# Redesigning a minibinder for a bacterial CheW-like domain-containing protein

Target, a CheW-like domain-containing protein: MKALLFSLGEELLGIPIEEVRVLVRIKELEHLPRQPKWIKGIIKHREKVYPVVSLSSILVLEEPEKLIGLVPYRDLPFILGIGNILGIFDIELRAERMDLLPSEYMLGIGEHEGKLVLILNIEKLLEKRRLKRLEKISKRK

Starting binder: MTKEEQIREFEEYVRRFRAASSREERDALIRAVRRFARRVEERARRGEVDDEDFAVALVFHAASFRLSIAALPEDDLEGARRIAERAARFLASQ

Computed backbone of the complex, before any changes:
């Protein structure tokens, strides 16, 4: 499959390119008081307000030096904050090893230049409770 | 590192994760599991390990990310322990 690859710390991650609407450089975020650390803040994108979700906080990875916003193709109530973009690559999933673990948030694990790559399912990345919190933030305007 | 040593080290991670009582302890353990998986992956890349050892690296990488996702429901330590125990049983069966 074709995936957008990026790094967070020493880990290599990917999202299917068909799930990416656009990438935006996040220079400044409006801070929200009393929100958990996995919500970095809010940004306005094309007349809509979106909370920015910190993937590094969700996955317990190093914070990126420069935050890039991934705008999902699907109408999800957030922009995903990711790290250092490597590019778009064709990744073959190694499905023979994934039957051990449920993969709701993972589409699979592949390989890029000898390193394992976790391919995420952005739709399943957050449970319904957290999605509901993000929806309330985005609807505040 | 031998398969037996890899299994023993992963079983130790499972025991520590079962005993974890805070988010900080859980997060530190997730990072430790990732470092271990990366060491096995690096050896595989150098041709120092066979297909079974690469399968171990794959399982540890998957387990480390499942543990981090299970940590999102901030009180779901039991779910994370079940994932770690399944991974340990898989390694023991290889």
């Amino acid at each position: 499959m074709k995936a957008l690859l990026f790094s967070l710390g020493e880990e290599l991650l990917g999202i299917p390119i068909e799930e990416v609407r656009v990438l935006v450089r996040i220079k400044e975020l409006e801070h929200l008081p009393r929100q958990p650390k996995w919500i970095k803040g809010i940004i306005k994108h094309r007349e809509k307000v979106y909370p920015v979700v910190s993937l590094s906080s969700i996955l317990v990875l190093e914070e990126p030096e420069k935050l890039i916003g991934l705008v999902p193709y699907r109408d999800l109530p957030f922009i995903l904050g990711i790290g250092n973009i490597l590019g778009i690559f064709d990744i073959e999933l190694r499905a023979e090893r994934m039957d051990l673990l449920p993969s709701e948030y993972m589409l699979g694990i592949g390989e890029h230049e000898g390193k394992l790559v976790l391919i995420l399912n952005i739709e399943k990345l957050l449970e319904k409770r957290r999605l509901k919190r993000l929806e309330k933030i985005s609807k505040r305007k | 590192m031998t398969k037996e040593e890899q299994i023993r080290e992963f079983e130790e991670y499972v025991r520590r994760f079962r005993a974890a009582s805070s988010r900080e302890e859980r997060d530190a353990l997730i990072r430790a599991v990732r470092r271990f998986a990366r060491r096995v992956e690096e050896r595989a890349r150098r041709g120092e390990v066979d297909d079974e050892d690469f399968a171990v690296a794959l399982v540890f990488h998957a387990a480390s990310f499942r543990l981090s996702i299970a940590a999102l429901p901030e009180d779901d330590l039991e779910g994370a322990r079940r994932i770690a125990e399944r991974a340990a049983r898989f390694l023991a069966s290889q």

All structures and outcomes here are computed predictions, untested by experiment.

## 1. Phe65→Lys + Leu72→Asp

What happens when two hydrophobic residues in the binder's third helix become charged? The starting design has no reliable placement on the target, so neither has known contacts.

Prediction: The pair is predicted to be damaging. The placement stays uncertain, leaving no contacts to explain why.

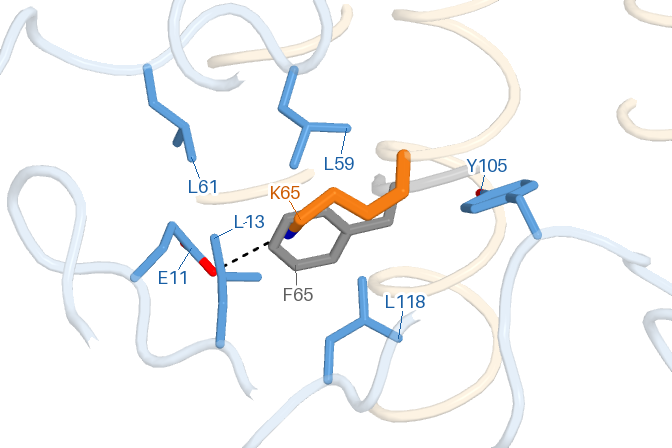
Phe65→Lys near target Glu11, Leu13 and Leu59, with the old side chain gray, the new one orange and target residues blue. Here and below, any dashes link polar atoms that lie close in one sampled model; only those that persist from model to model count as bonds in the text.

## 2. Arg31→Met + Ala62→Met

Do methionines suit the second and third helices? Neither old residue has a dependable target contact.

Prediction: This candidate is predicted to be damaging. It also finds no convincing position, so the cause is unclear.

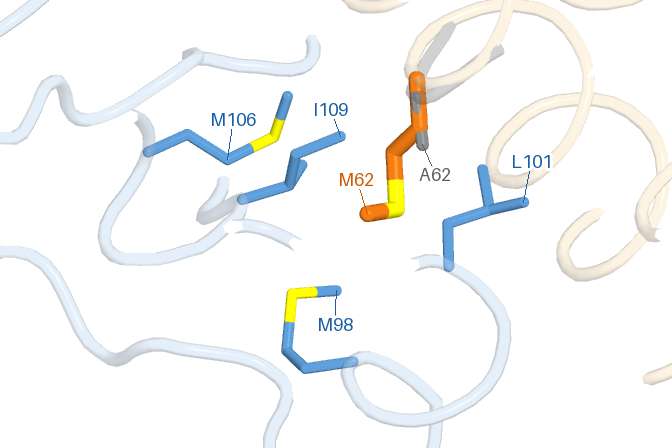
Ala62→Met with target Met98, Leu101, Met106 and Ile109.

## 3. Leu72→Glu

What does a lone acidic swap do at Leu72, whose partners are still unknown?

Prediction: It is predicted to be tolerated, with no real change. Glu72 forms a salt bridge with target Arg130, but that pairing is apparently not enough to improve the design.

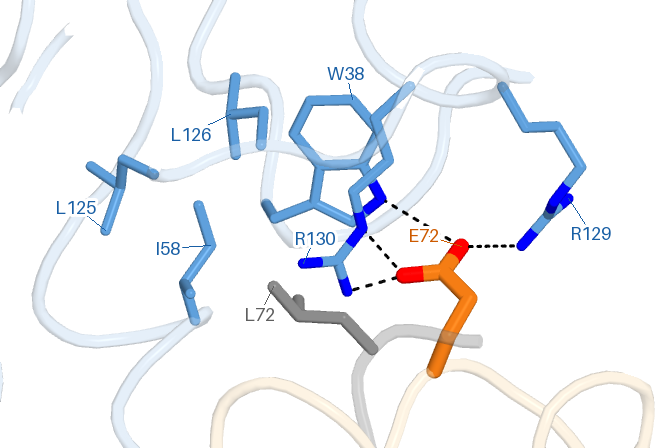
Leu72→Glu with target Trp38, Leu126 and Arg130.

## 4. Leu72→Trp + Glu74→Asp

How does a large ring fare alongside a shorter acid? Neither Leu72 nor Glu74 has an established partner.

Prediction: The swaps are predicted to be tolerated, without gain. The binder remains unsettled, so no contacts can be assigned.

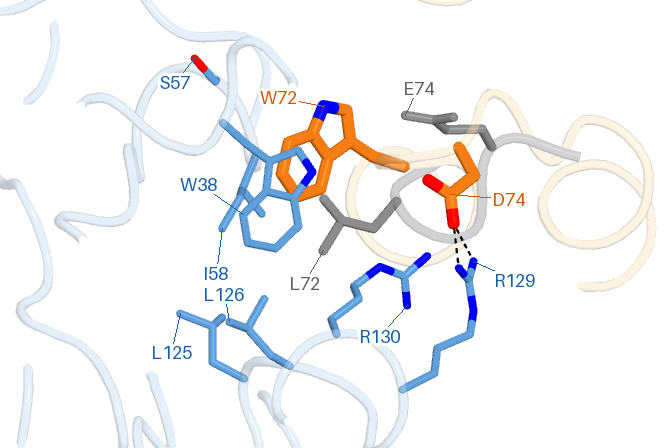
Leu72→Trp + Glu74→Asp with target Trp38, Ile58, Arg129 and Arg130.

## 5. Leu72→Met

Would a flexible hydrophobic chain behave differently from the still unplaced Leu72?

Prediction: Methionine is predicted to be neutral. The model again cannot place the binder with confidence, and the starting sequence remains the working design.

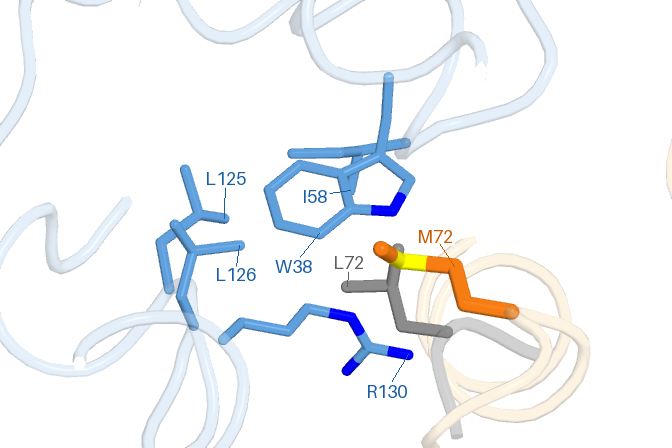
Leu72→Met with target Trp38, Ile58 and Leu126.

## 6. Leu72→Phe + Pro73→Asn

What if Leu72 and its neighboring proline, both without defined contacts, change together?

Prediction: This pair is predicted to be highly advantageous and becomes the working design. Phe72 nestles against target Trp38, Ile58, Leu126 and Arg130, and its backbone hydrogen-bonds to Arg130. Asn73 hydrogen-bonds to the backbone of target Leu125 and Glu127.

The ring plausibly fits this largely hydrophobic patch, while asparagine supplies hydrogen-bond donors that proline lacks. Neither swap is tested alone, so the credit belongs to the pair.

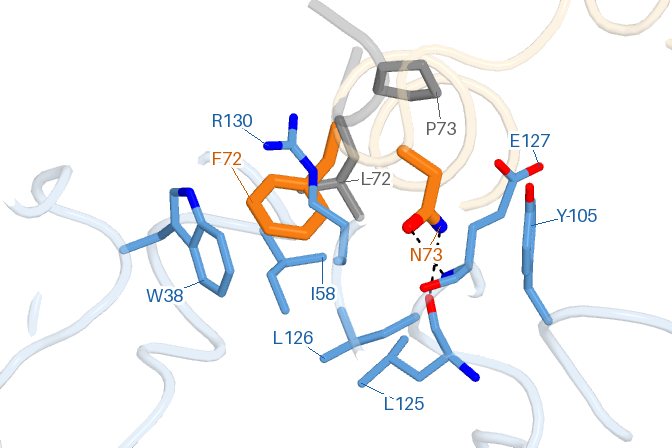
Leu72→Phe + Pro73→Asn with target Trp38, Ile58, Leu125, Leu126, Glu127 and Arg130.

## 7. Phe54→Arg + Ala57→Leu

How does the other end of the third helix take added charge and bulk? Phe54 rests on target Arg94 and Leu116, and Ala57 just grazes Leu116.

Prediction: The candidate is predicted to be tolerated, and the working design stands. Leu57 reaches target Leu116. Arg54 forms a salt bridge with target Glu111 but sits near the like-charged Arg94, and binder Arg45 loses target Gly114. Gains and losses may cancel.

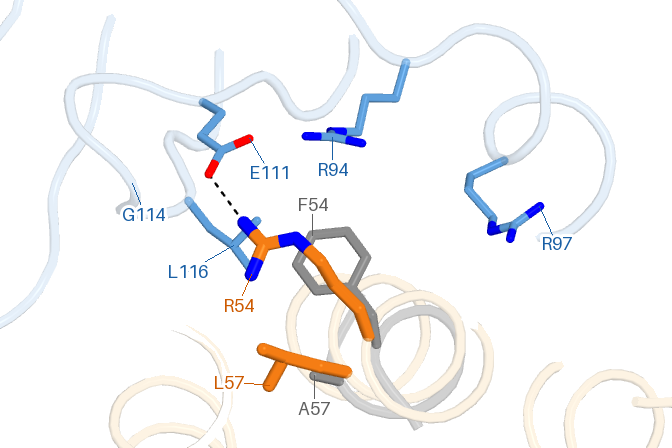
Phe54→Arg + Ala57→Leu with target Arg94, Glu111 and Leu116.

## 8. Leu58→Ile + Ala62→Trp + Phe90→Tyr

What comes of reshaping three hydrophobic contacts at once? Leu58 touches target Arg97 and Ile109, Ala62 touches Leu101, and Phe90, in the fourth helix, lies against Arg97 and Leu100.

Prediction: Together they are predicted to be advantageous, and all are carried forward. Trp62 spreads across target Met98, Leu101, Met106, Ile109 and Leu118 and hydrogen-bonds to the Leu101 backbone. Ile58 meets target Ile109 and Leu116, while Tyr90 adds a hydrogen bond to Arg97.

Covering a hydrophobic surface that alanine leaves open is an appealing explanation, but no swap is isolated. Size may not suffice, since Met62 belongs to a damaging pair in the unsettled starting design.

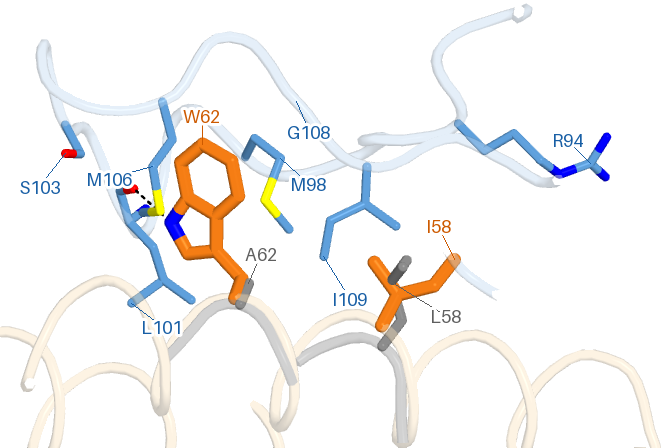
Ala62→Trp + Leu58→Ile with target Met98, Leu101, Met106 and Ile109.

## 9. Arg66→Glu

What does reversing a charge do midway along the third helix? Arg66 hydrogen-bonds to the backbone of target Pro102 and leans on Ser103, Tyr105 and Met106.

Prediction: The reversal is predicted to be advantageous and joins the working design. Glu66 hydrogen-bonds to target Ser103 and stays against Met106. Binder Phe65 gains Met106 and binder Asp75 no longer sits close to target Glu127, though Trp62 loses its hydrogen bond. A compact hydrogen-bond acceptor may suit this target loop better than a long arginine.

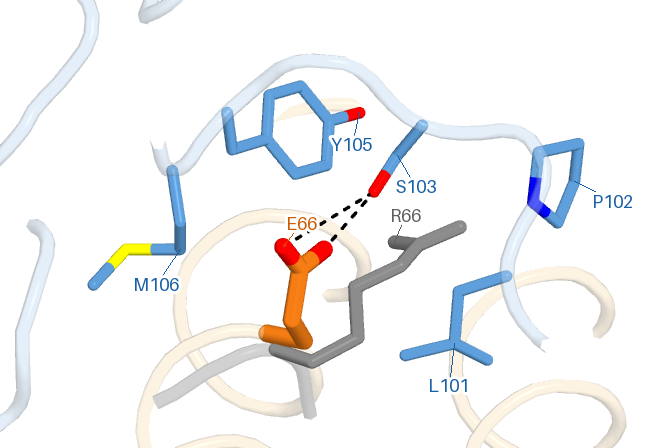
Arg66→Glu with target Pro102, Ser103, Tyr105 and Met106.

## 10. Glu66→Asp + Asp75→Glu

Does the length of these acids matter? Glu66 engages target Ser103 and Met106, while Asp75, in a binder loop, has no lasting partner.

Prediction: The exchange is predicted to be tolerated, but is not kept. Asp66 retains both contacts, suggesting that either acid can serve. Glu75 reaches target Arg129 for a salt bridge, with no net benefit.

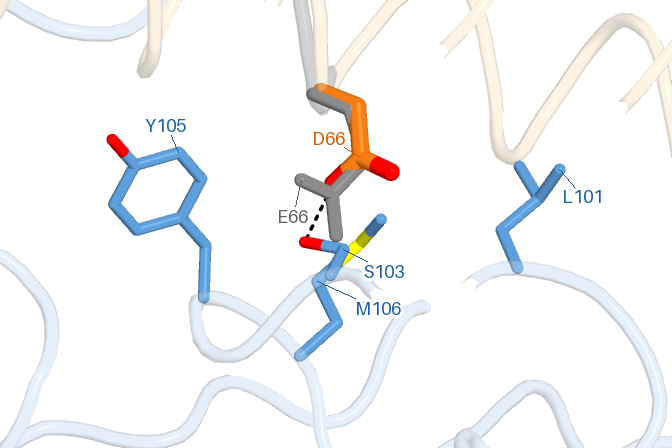
Glu66→Asp with target Ser103 and Met106.

## 11. Phe65→Tyr + Ser68→Ile + Glu74→Asp

What follows from adding a hydroxyl, enlarging a serine and shortening an acid? Phe65 contacts target Glu11, Leu13, Leu59, Met106 and Leu118. Ser68 touches target Leu59, and Glu74 lies near the like-charged Glu127.

Prediction: This combination is predicted to be neutral and is set aside. Tyr65 hydrogen-bonds to target Glu11 but gives up Leu13 and Met106. Ile68 stays on target Leu59, and Asp74 avoids Glu127. Binder Arg34 trades its backbone hydrogen bonds for a salt bridge with target Glu11, so contacts seem rearranged more than improved.

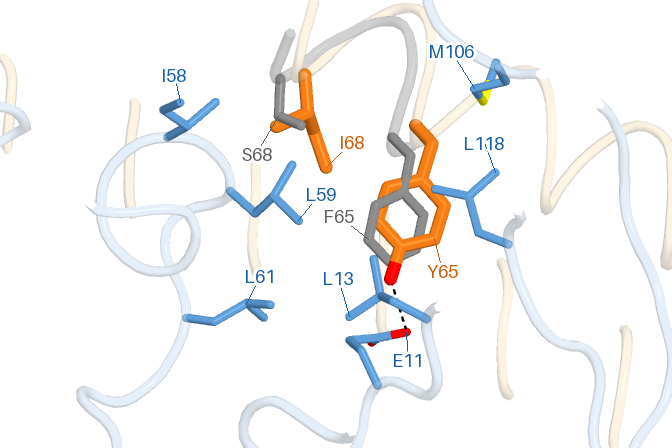
Phe65→Tyr + Ser68→Ile with target Glu11, Leu13, Leu59 and Leu118.

## 12. Val59→Ile + Ile69→Met + Glu74→Asp

How do three conservative swaps add up? Val59 brushes target Met98, Ile69 sits against Leu59, Tyr105 and Leu125, and Glu74 is near Glu127.

Prediction: They are predicted to be tolerated, leaving the working design unchanged. Met69 keeps target Leu59 and Tyr105, while Ile59 and Asp74 have no steady partners. Binder Asn73 loses its hydrogen bonds to target Leu125 and Glu127. Relief of charge repulsion might offset that loss.

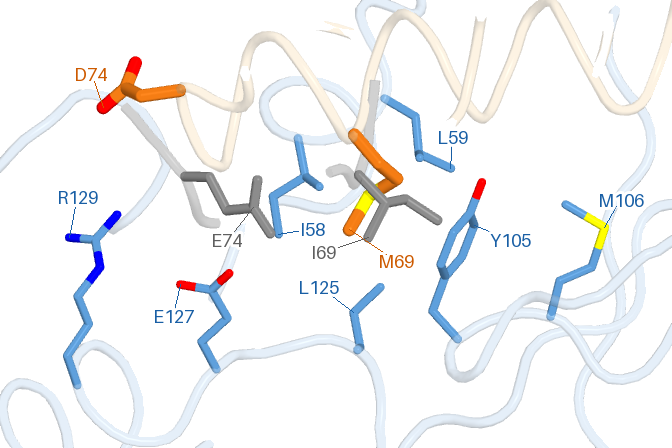
Ile69→Met + Glu74→Asp with target Leu59, Tyr105, Leu125 and Glu127.

## 13. Arg34→Tyr

Can a ring stand in for arginine on the second helix? Arg34 hydrogen-bonds to the backbone of target Leu59 and Val60 and touches Leu61.

Prediction: The swap is predicted to be tolerated, with no advance, so Arg34 stays. Tyr34 keeps the bond to target Leu59 and lies against Glu11, Leu59 and Leu61. Broader packing may simply compensate for the lost bond to Val60.

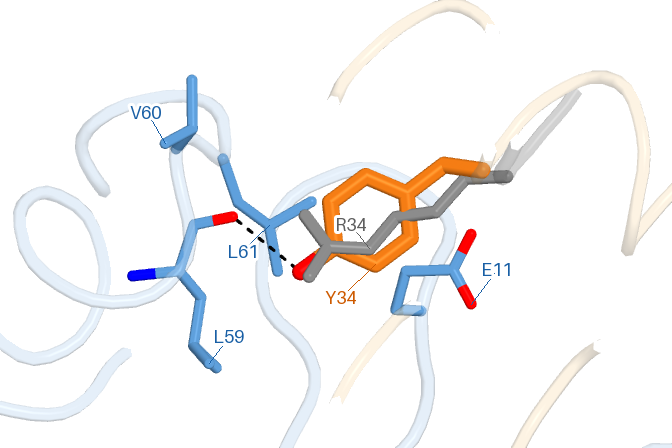
Arg34→Tyr with target Glu11, Leu59, Val60 and Leu61.

## 14. Asp27→Glu + Arg34→Tyr

What if that tyrosine comes with a longer acid in the same helix? Asp27 touches target Val60, and Arg34 holds the backbone of Leu59 and Val60.

Prediction: The pair is predicted to be advantageous, and both enter the working design. Tyr34 makes the same contacts as in the previous candidate, Glu27 still touches target Val60, and binder Tyr90 gains target Leu101.

Because tyrosine alone is neutral, the comparison points to Glu27, at least alongside Tyr34. Its contacts do not explain the gain, though glutamate generally favors helices more than aspartate does.

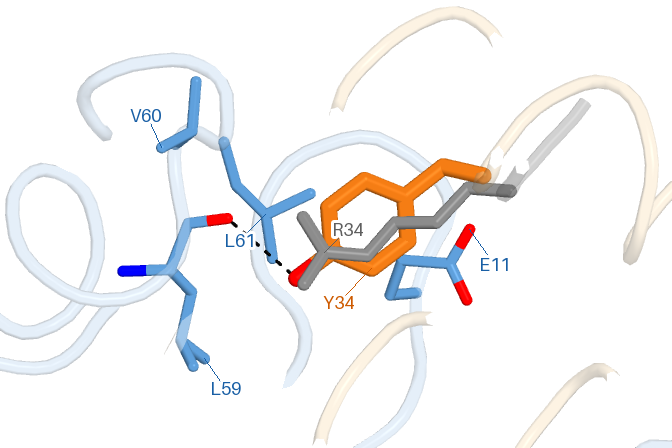
Arg34→Tyr with target Glu11, Leu59, Val60 and Leu61.

## 15. Ile69→Val + Arg86→Asn

What is the effect of shortening two interface side chains? Ile69 spans target Leu59, Tyr105 and Leu125, and Arg86, in the fourth helix, rests on Pro102.

Prediction: Shortening both is predicted to be damaging, and the candidate is dropped. Val69 retains only target Tyr105, and Asn86 merely skims Leu100 through Pro102. Lost reach is the likely cost, at either position or both. The tolerated Met69 also misses target Leu125 but keeps Leu59.

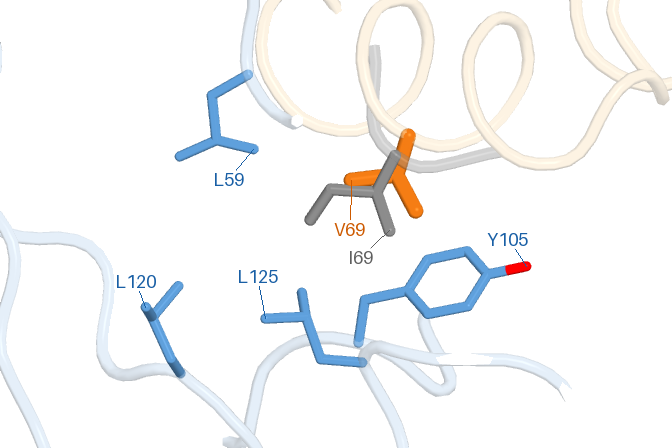
Ile69→Val with target Leu59, Tyr105 and Leu125.

## 16. His61→Trp + Phe65→Arg + Ala70→Trp

How does the third helix respond to two tryptophans and an arginine? His61 touches target Ile109 and Leu116, Phe65 covers Glu11, Leu13, Leu59 and Leu118, and Ala70 grazes Tyr105.

Prediction: This candidate is predicted to be severely damaging and is discarded. Arg65 forms a salt bridge with target Glu11 but abandons Leu13 and Leu59. Trp61 adds target Leu118, while Trp70 hardly engages. Binder Glu41 and Ile58 both lose their hold on target Leu116.

Charge among leucines may be costly, which would also fit the earlier Lys65 candidate. Crowding by tryptophan could equally contribute.

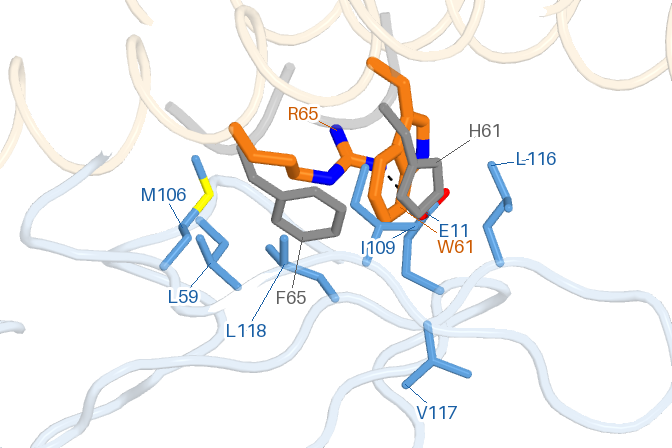
Phe65→Arg + His61→Trp with target Glu11, Leu59, Ile109, Leu116 and Leu118.

## 17. Val40→Ala + Val59→Ala

What happens when two valines shrink? Val40, in the second helix, has no steady target contact, and Val59 touches target Leu101.

Prediction: The pair is predicted to be damaging and is not kept. Ala59 scarcely reaches target Leu101, although binder His61 gains a hydrogen bond to target Glu11. The tolerated Ile59 has no steady target contact either, so weaker packing within the binder may be the better explanation.

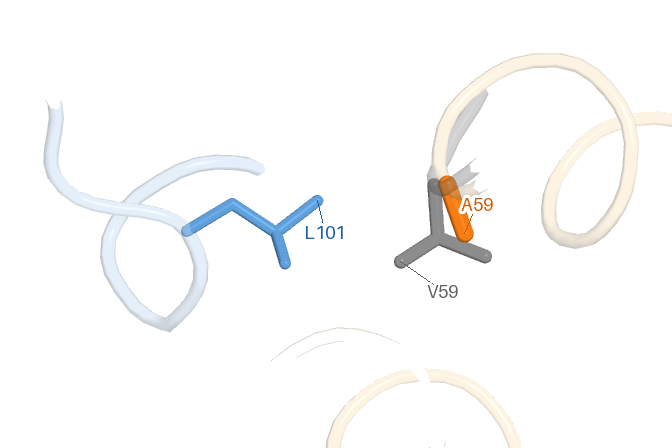
Val59→Ala with target Leu101.

## The final design

Candidate 14 is the overall best, with a confidently modelled interface and a large predicted improvement over the start. It carries Asp27→Glu + Arg34→Tyr + Leu58→Ile + Ala62→Trp + Arg66→Glu + Leu72→Phe + Pro73→Asn + Phe90→Tyr.

Final binder: MTKEEQIREFEEYVRRFRAASSREEREALIRAVYRFARRVEERARRGEVDDEDFAVAIVFHWASFELSIAAFNEDDLEGARRIAERAARYLASQ

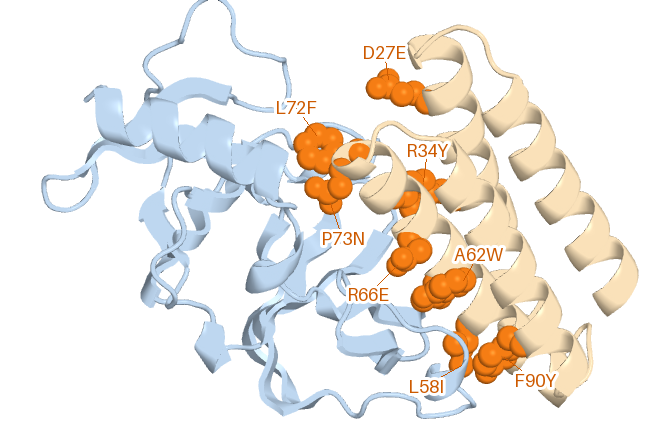
The whole final complex, with the target pale blue, the binder pale orange and side chains that differ from the start as orange spheres.

## What this target wants

The predictions favor a hydrophobic face along the binder's third helix. Phe54 and Ile58 cover target Leu116, Trp62 lies on Leu101 and Met106, Phe65 meets Leu13, Leu59 and Leu118, and Phe72 sits by Trp38 and Leu126. Binder position 65 appears to want an aromatic ring, and position 69 a hydrophobic chain long enough to reach target Leu59.

Around that face, they favor well-placed polar groups: an acid at binder position 66 for target Ser103, and Asn73, introduced with Phe72, for the backbone near target Leu125. On the flanking helices, binder Glu27 and Tyr34 hold target Leu59 through Leu61, while Arg86 and Tyr90 follow target Glu96 through Pro102.

The predictions disfavor combinations that put positive charge at binder position 65, shorten 69 and 86, or shrink 40 and 59, though no single swap can be blamed. A new salt bridge is not enough by itself, as those from binder positions 54, 65, 72 and 75 all arise in candidates with no predicted gain.